# Fitting a helical minibinder to XisI

The site on XisI, a protein from Cyanophyceae, posed a problem of mixed chemistry. Nonpolar strand residues lay beside loops bearing amides, charges and aromatic rings, so a partner had to cover greasy surface while satisfying the polar groups around it. The starting point was a helical minibinder of 69 residues.

Target sequence: MAINNYSEIIQTVIREQAELHQSGYLPIETILDIERHHYLLLQVGWIKDHWVYGSILHLDIIDCKIYIQQNNTEQVIAQRLVELGVPKTDIVIGFHSPFKRQFTDYAVG

Starting binder: MTELEKKIAEAARKKLSRIYELGNLDGEFVYIIVVRIAERLGLDPEKGDEYELVRRVVFAEYEKLEAEQ

Predicted structure:
């Protein structure tokens, strides 16, 4: 119930960011594992003689909470989730240490 | 610095600072930012001289940002 709603919200955010990150030179790979709740936006490829493999955005649902595991966007992804109806207590900034999480309004885990 | 280099540096500083503050920026992702800045400024990241210009300026800004931490 809430997990299905969160999955749709995450997919909205992923699609928004995919559109913003379109490139004529680096393909975007969108991974939406709605059964295991892993949602990734990647950029992968060669530019000149450098191999690029990077996560633009990585969101998971773990124990009915949304984990922001990576954010390399220019936007506060947690705030976007709140705007779409996710309570702050269901959002974990996964790339923050458990210590750092205590100083935000978001969940510790 | 040339006028073009100033435009690259300005775009780089703005984008890198924002991602650094809001996310988990690492040096490998900066190569993606090089491509994005080149595209925005109408430069071709597949042309060696244009790519190297953007890369050098962007990475110089990244190094400055890292040193400020």

Every structure and binding outcome described here came from computation, and none from experiment. Each trial altered the working design, the best binder found up to that point.

## Trial 1: Positions 18 and 44

Predicted verdict on R to Y at position 18 and D to Q at position 44: binding worsened greatly. R18, in the binder's first helix, had hydrogen-bonded to the backbone of target E74, whereas tyrosine only grazed N71, Q75 and V76. In a binder loop, Q44 lost the aspartate's hydrogen bond to target Y25. Either loss could have mattered, and both changes were discarded.

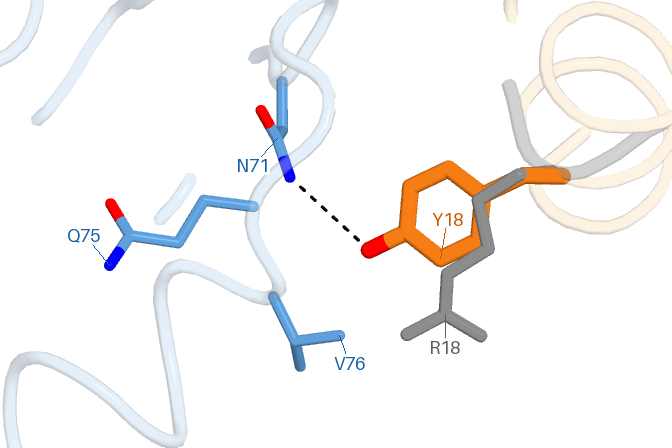
R to Y at position 18 near target N71, Q75 and V76, with the old binder laid onto the new pose (old side chain gray, new orange, target residues blue). Only one of the repeated predictions is pictured each time, with dashes for its possible hydrogen bonds; the text counts only contacts that most of the models share.

## Trial 2: Positions 15, 24 and 29

As a result of K to Q at position 15, N to S at position 24 and F to V at position 29, predicted affinity fell. Neutral Q15 lost the salt bridge to target E74. Loop residue S24 hydrogen-bonded to target Q70 but lost the backbone pairing with N71. V29, in the second helix, kept target N72 but no longer reached I56. The working design stood.

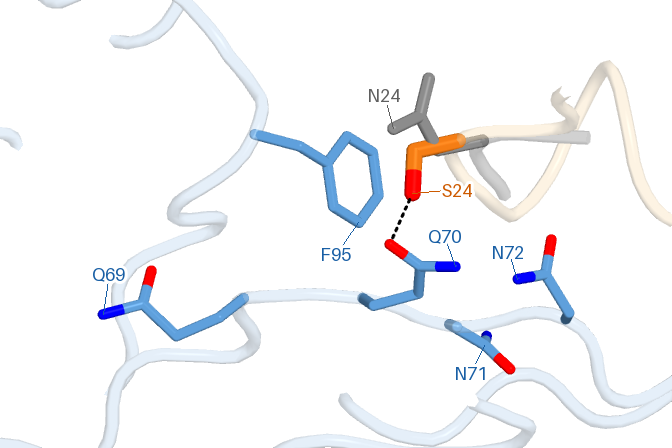
N to S at position 24, beside target Q70, N71 and F95.

## Trial 3: Positions 29, 31 and 51

The predicted effect of F to L at position 29, Y to F at position 31 and Y to V at position 51 was much weaker binding. The original rings had rested against target I56 and N72, H50, and K48, respectively. The variant could not be placed reliably, leaving the cause unclear, and it was dropped.

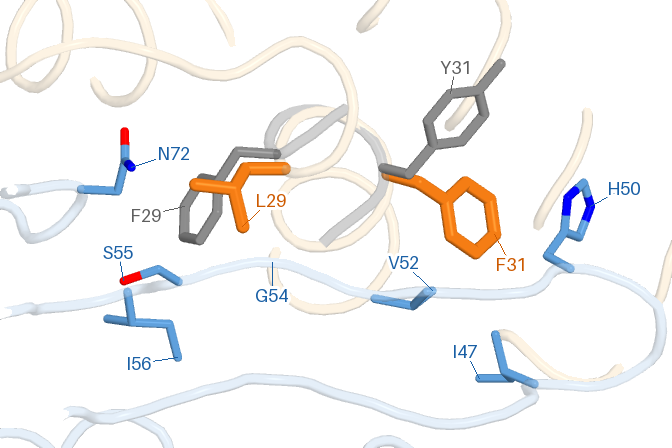
F to L at position 29 and Y to F at position 31, with target H50, I56 and N72.

## Trial 4: Positions 22, 35 and 46

Carrying L to N at position 22, V to T at position 35 and E to D at position 46, the binder was predicted to bind worse than the working design. N22 gained hydrogen bonds to target N71, E74 and Q75, but T35 and D46 both lost target I47, and binder R18 lost its backbone bond to E74. The new bonds apparently did not compensate, and nothing was kept.

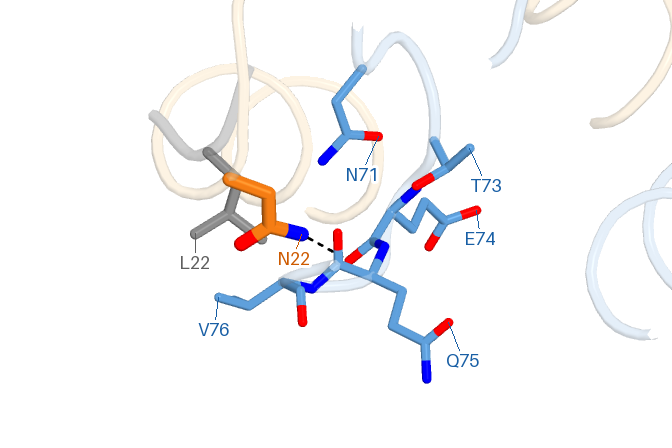
L to N at position 22, beside target N71, E74, Q75 and V76.

## Trial 5: Positions 23, 28 and 29

Modelled verdict on G to S at position 23, E to F at position 28 and F to P at position 29: binding worsened sharply. Binder G23 and E28 had made only glancing contacts. Proline replaced the aromatic ring that covered target I56 and may have disturbed the second helix, but no dependable complex emerged to confirm this. The changes were rejected.

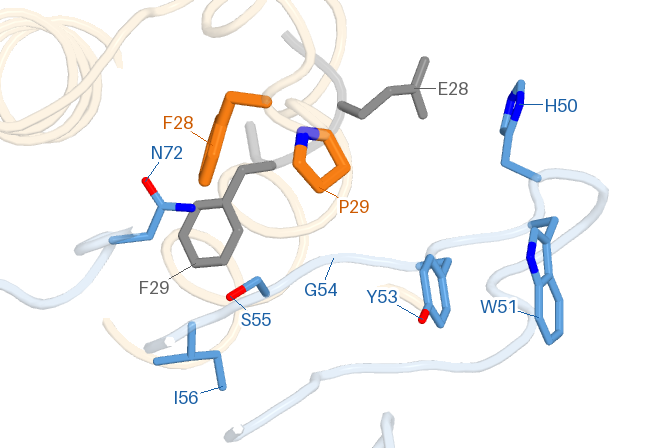
F to P at position 29 and E to F at position 28, with target H50, W51, I56 and N72.

## Trial 6: Positions 24, 36 and 39

With N to I at position 24, R to N at position 36 and E to A at position 39, much computed affinity was lost. I24 kept target F95 but lost the N71 backbone pairing. In the second helix, N36 lacked arginine's bond to the target L20 backbone, and A39 gave up hydrogen bonds to target S23 and G24. Polar contacts thus vanished in separate patches, and the variant was set aside.

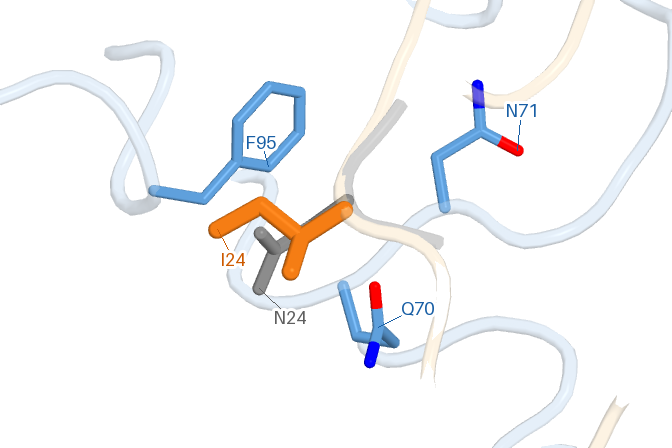
N to I at position 24, near target Q70, N71 and F95.

## Trial 7: Positions 15 and 24

The expected effect of K to I at position 15 and N to P at position 24 was far weaker binding. Isoleucine could not form a salt bridge with target E74, and proline had no backbone NH to offer N71. With the binding mode uncertain, these remained chemical inferences. Neither change was retained.

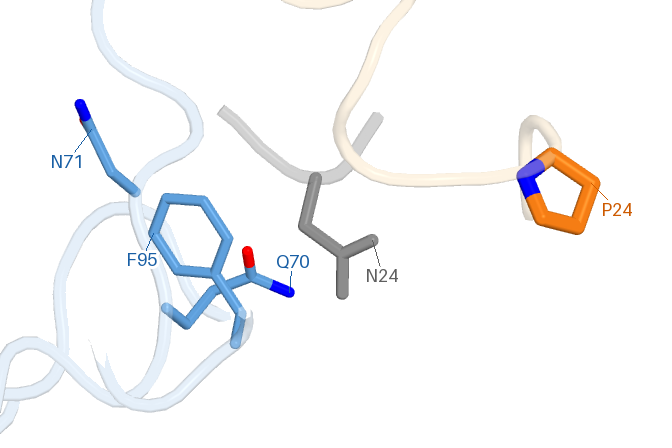
N to P at position 24 near target Q70, N71 and F95, with the variant laid onto the earlier design's pose.

## Trial 8: Positions 18 and 25

Bearing R to Q at position 18 and L to D at position 25, the binder was predicted to bind far worse and had no trustworthy placement. Binder L25 had only brushed target N72. Removing a positive charge beside target E74 while adding a negative one may have been unfavorable. The working design was unchanged.

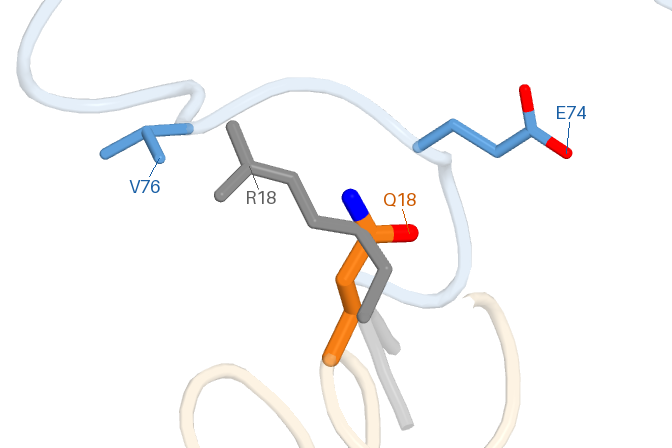
R to Q at position 18, with target E74 and V76.

## Trial 9: Positions 28 and 32

Computed verdict on E to G at position 28 and I to V at position 32: binding improved greatly. G28 only skimmed target Y53, while V32 kept target Q43 and V52 but released G54. Elsewhere, binder R18 gained a salt bridge to E74 and N24 a hydrogen bond to Q70, although Y31 lost H50 and Y51 lost K48. Smaller side chains may have let the second helix settle better against the strands. Both changes entered the working design.

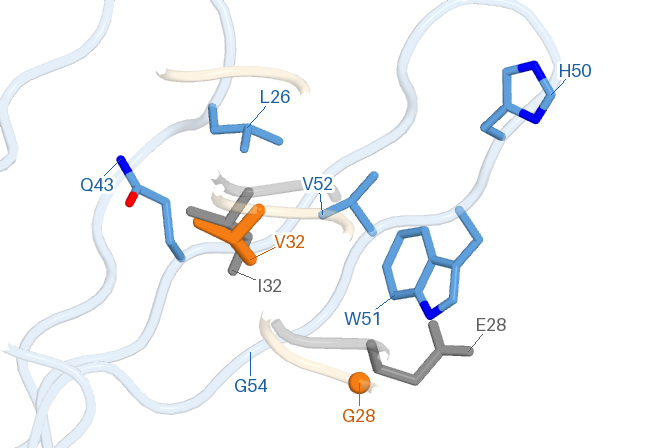
I to V at position 32 and E to G at position 28, facing target Q43, H50, V52 and G54.

## Trial 10: Positions 18, 29 and 51

As a result of R to W at position 18, F to K at position 29 and Y to W at position 51, predicted affinity dropped steeply. Binder R18 had paired with target E74, F29 had covered G54 through I56, and Y51 had met I47 and H50. Lysine plausibly suited the strand surface poorly, but the complex was too uncertain to assign a cause. All were discarded.

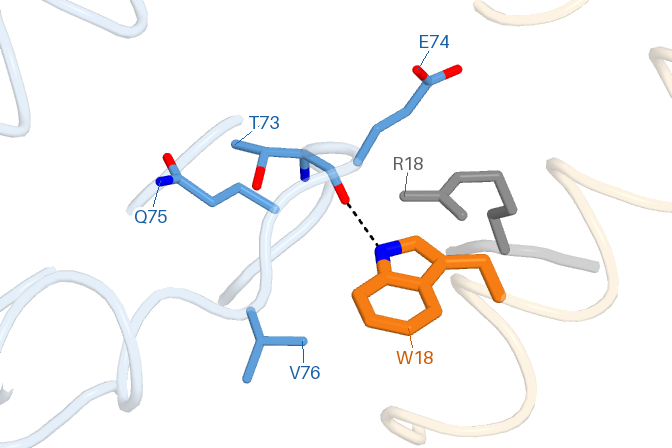
R to W at position 18, beside target T73 through V76.

## Trial 11: Positions 22, 24 and 29

The modelled effect of L to A at position 22, N to E at position 24 and F to N at position 29 was much weaker binding. The changes trimmed nonpolar groups facing target V76 and I56 and replaced the amide bonded to Q70 with a charge. No credible arrangement was found, and the working design remained.

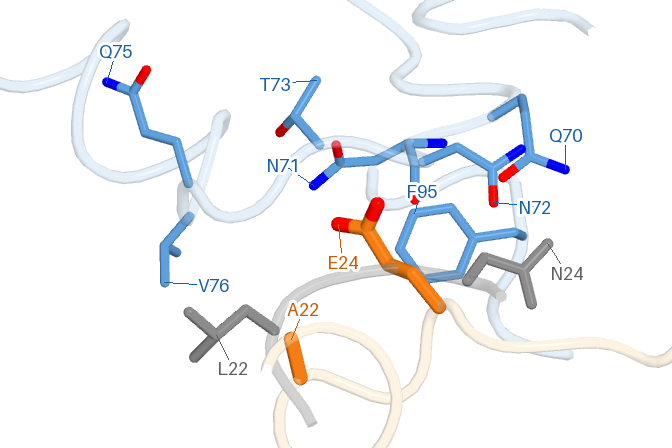
N to E at position 24 and L to A at position 22 near target Q70, N71, V76 and F95, with the variant laid onto the earlier design's pose.

## Trial 12: Positions 22, 26 and 31

Carrying L to V at position 22, D to S at position 26 and Y to P at position 31, the binder was predicted to bind better. Leucine had leaned on target V76 alone; V22 also met E74 and Q75 and bonded to N71 through its backbone, suggesting a closer fit. S26 exchanged aspartate's bonds to target Q70 and N72 for a backbone bond to N72. P31, like tyrosine, scarcely met target V52. Although binder R18 lost its salt bridge, all three changes were carried forward.

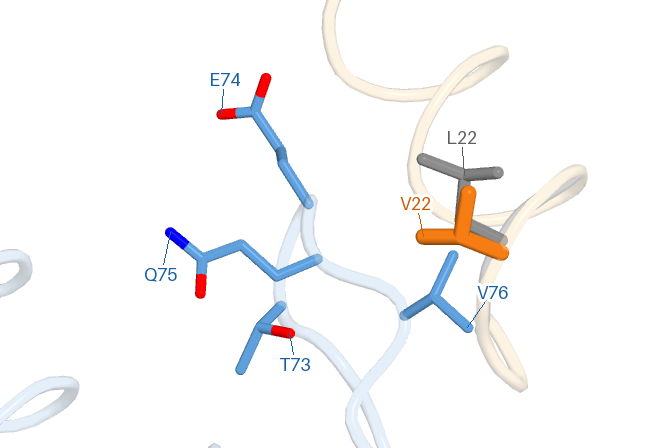
L to V at position 22, against target E74, Q75 and V76.

## Trial 13: Positions 24 and 28

Predicted verdict on N to W at position 24 and G to L at position 28: binding worsened. W24 preserved the target N71 backbone pairing and F95 contact but lost Q70. L28, like glycine, only grazed target Y53. The missing hydrogen bond or the added bulk could have been responsible, and neither change was kept.

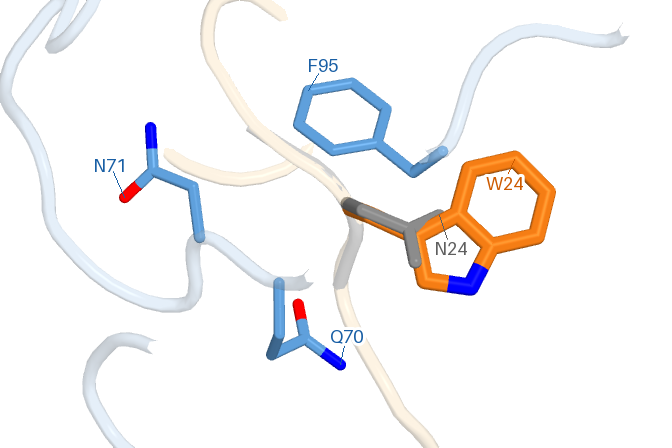
N to W at position 24, beside target Q70, N71 and F95.

## Trial 14: Positions 22, 31 and 32

After V to L at position 22, P to Y at position 31 and V to I at position 32, modelled affinity fell sharply. Among these restored starting residues, L22 lost the target N71 bond and E74 contact, Y31 stayed peripheral, and I32 added target L26 and G54. Touching more of the target evidently did not ensure a better fit. The working design kept its smaller residues.

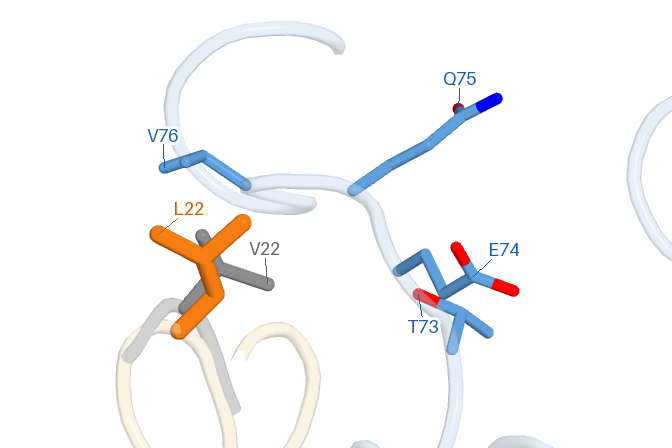
V to L at position 22, next to target E74, Q75 and V76.

## Trial 15: Positions 27, 36 and 48

The expected effect of G to K at position 27, R to D at position 36 and G to D at position 48 was stronger binding. Position 27 made no lasting contact before or after, and D36 surrendered arginine's contacts with target H21 and S23. In the third helix, binder D48 formed a new salt bridge with target K48. That pairing was a plausible source of the gain, though it was not tested alone. All three changes were adopted.

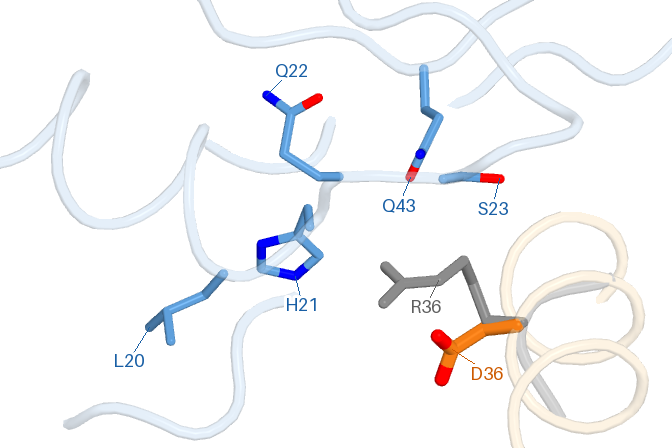
R to D at position 36, near target L20, H21 and S23.

## Trial 16: Positions 15, 18 and 51

Carrying K to Y at position 15, R to V at position 18 and Y to R at position 51, the binder was predicted to bind far worse. The changes removed both positive side chains contacting target E74 and the ring against target H50. The variant's position on XisI was unresolved, so their shares could not be judged. None was retained.

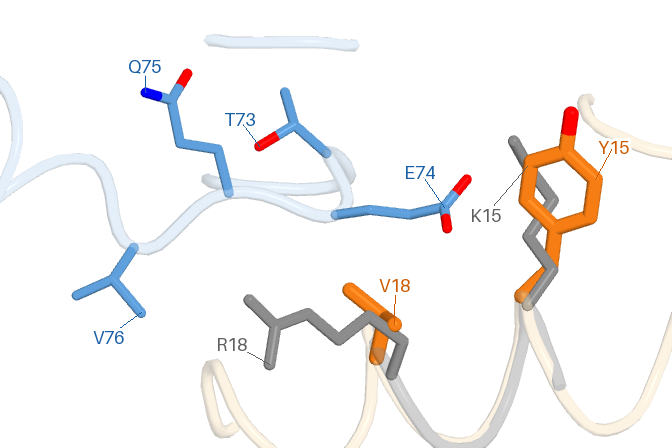
R to V at position 18 and K to Y at position 15 near target T73 through V76, with the variant laid onto the earlier design's pose.

## What the site asked of a binder

The best design came from trial 15 and combined the changes of trials 9, 12 and 15. It had a confidently modelled interface and was predicted to bind far better than the start.

Final binder: MTELEKKIAEAARKKLSRIYEVGNLSKGFVPVIVVDIAERLGLDPEKDDEYELVRRVVFAEYEKLEAEQ

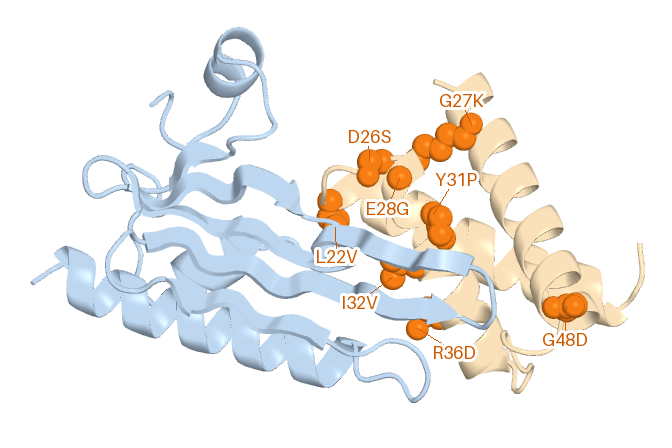
The whole final complex, with the target pale blue, the binder pale orange and side chains differing from the start as orange spheres.

Because changes always came in groups, each preference below is an inference. Along the target's Q70 to V76 stretch, the predictions favored positive side chains at binder positions 15 and 18 beside E74, a compact valine at 22, and asparagine at 24 bonding to Q70 and N71. Over the strands, they favored phenylalanine at 29 against I56, with small residues at 28 and 32. Binder V35 and P45 provided nonpolar cover for target I47, while E39 and D44 supplied hydrogen bonds to target S23 and Y25. An acid at binder position 48 complemented target K48, and Y51 rested against target H50.

The predictions disfavored removing the charges beside target E74, restoring bulk at binder positions 22, 31 and 32 together, and replacing binder N24 or F29, since every variant that did so fared worse.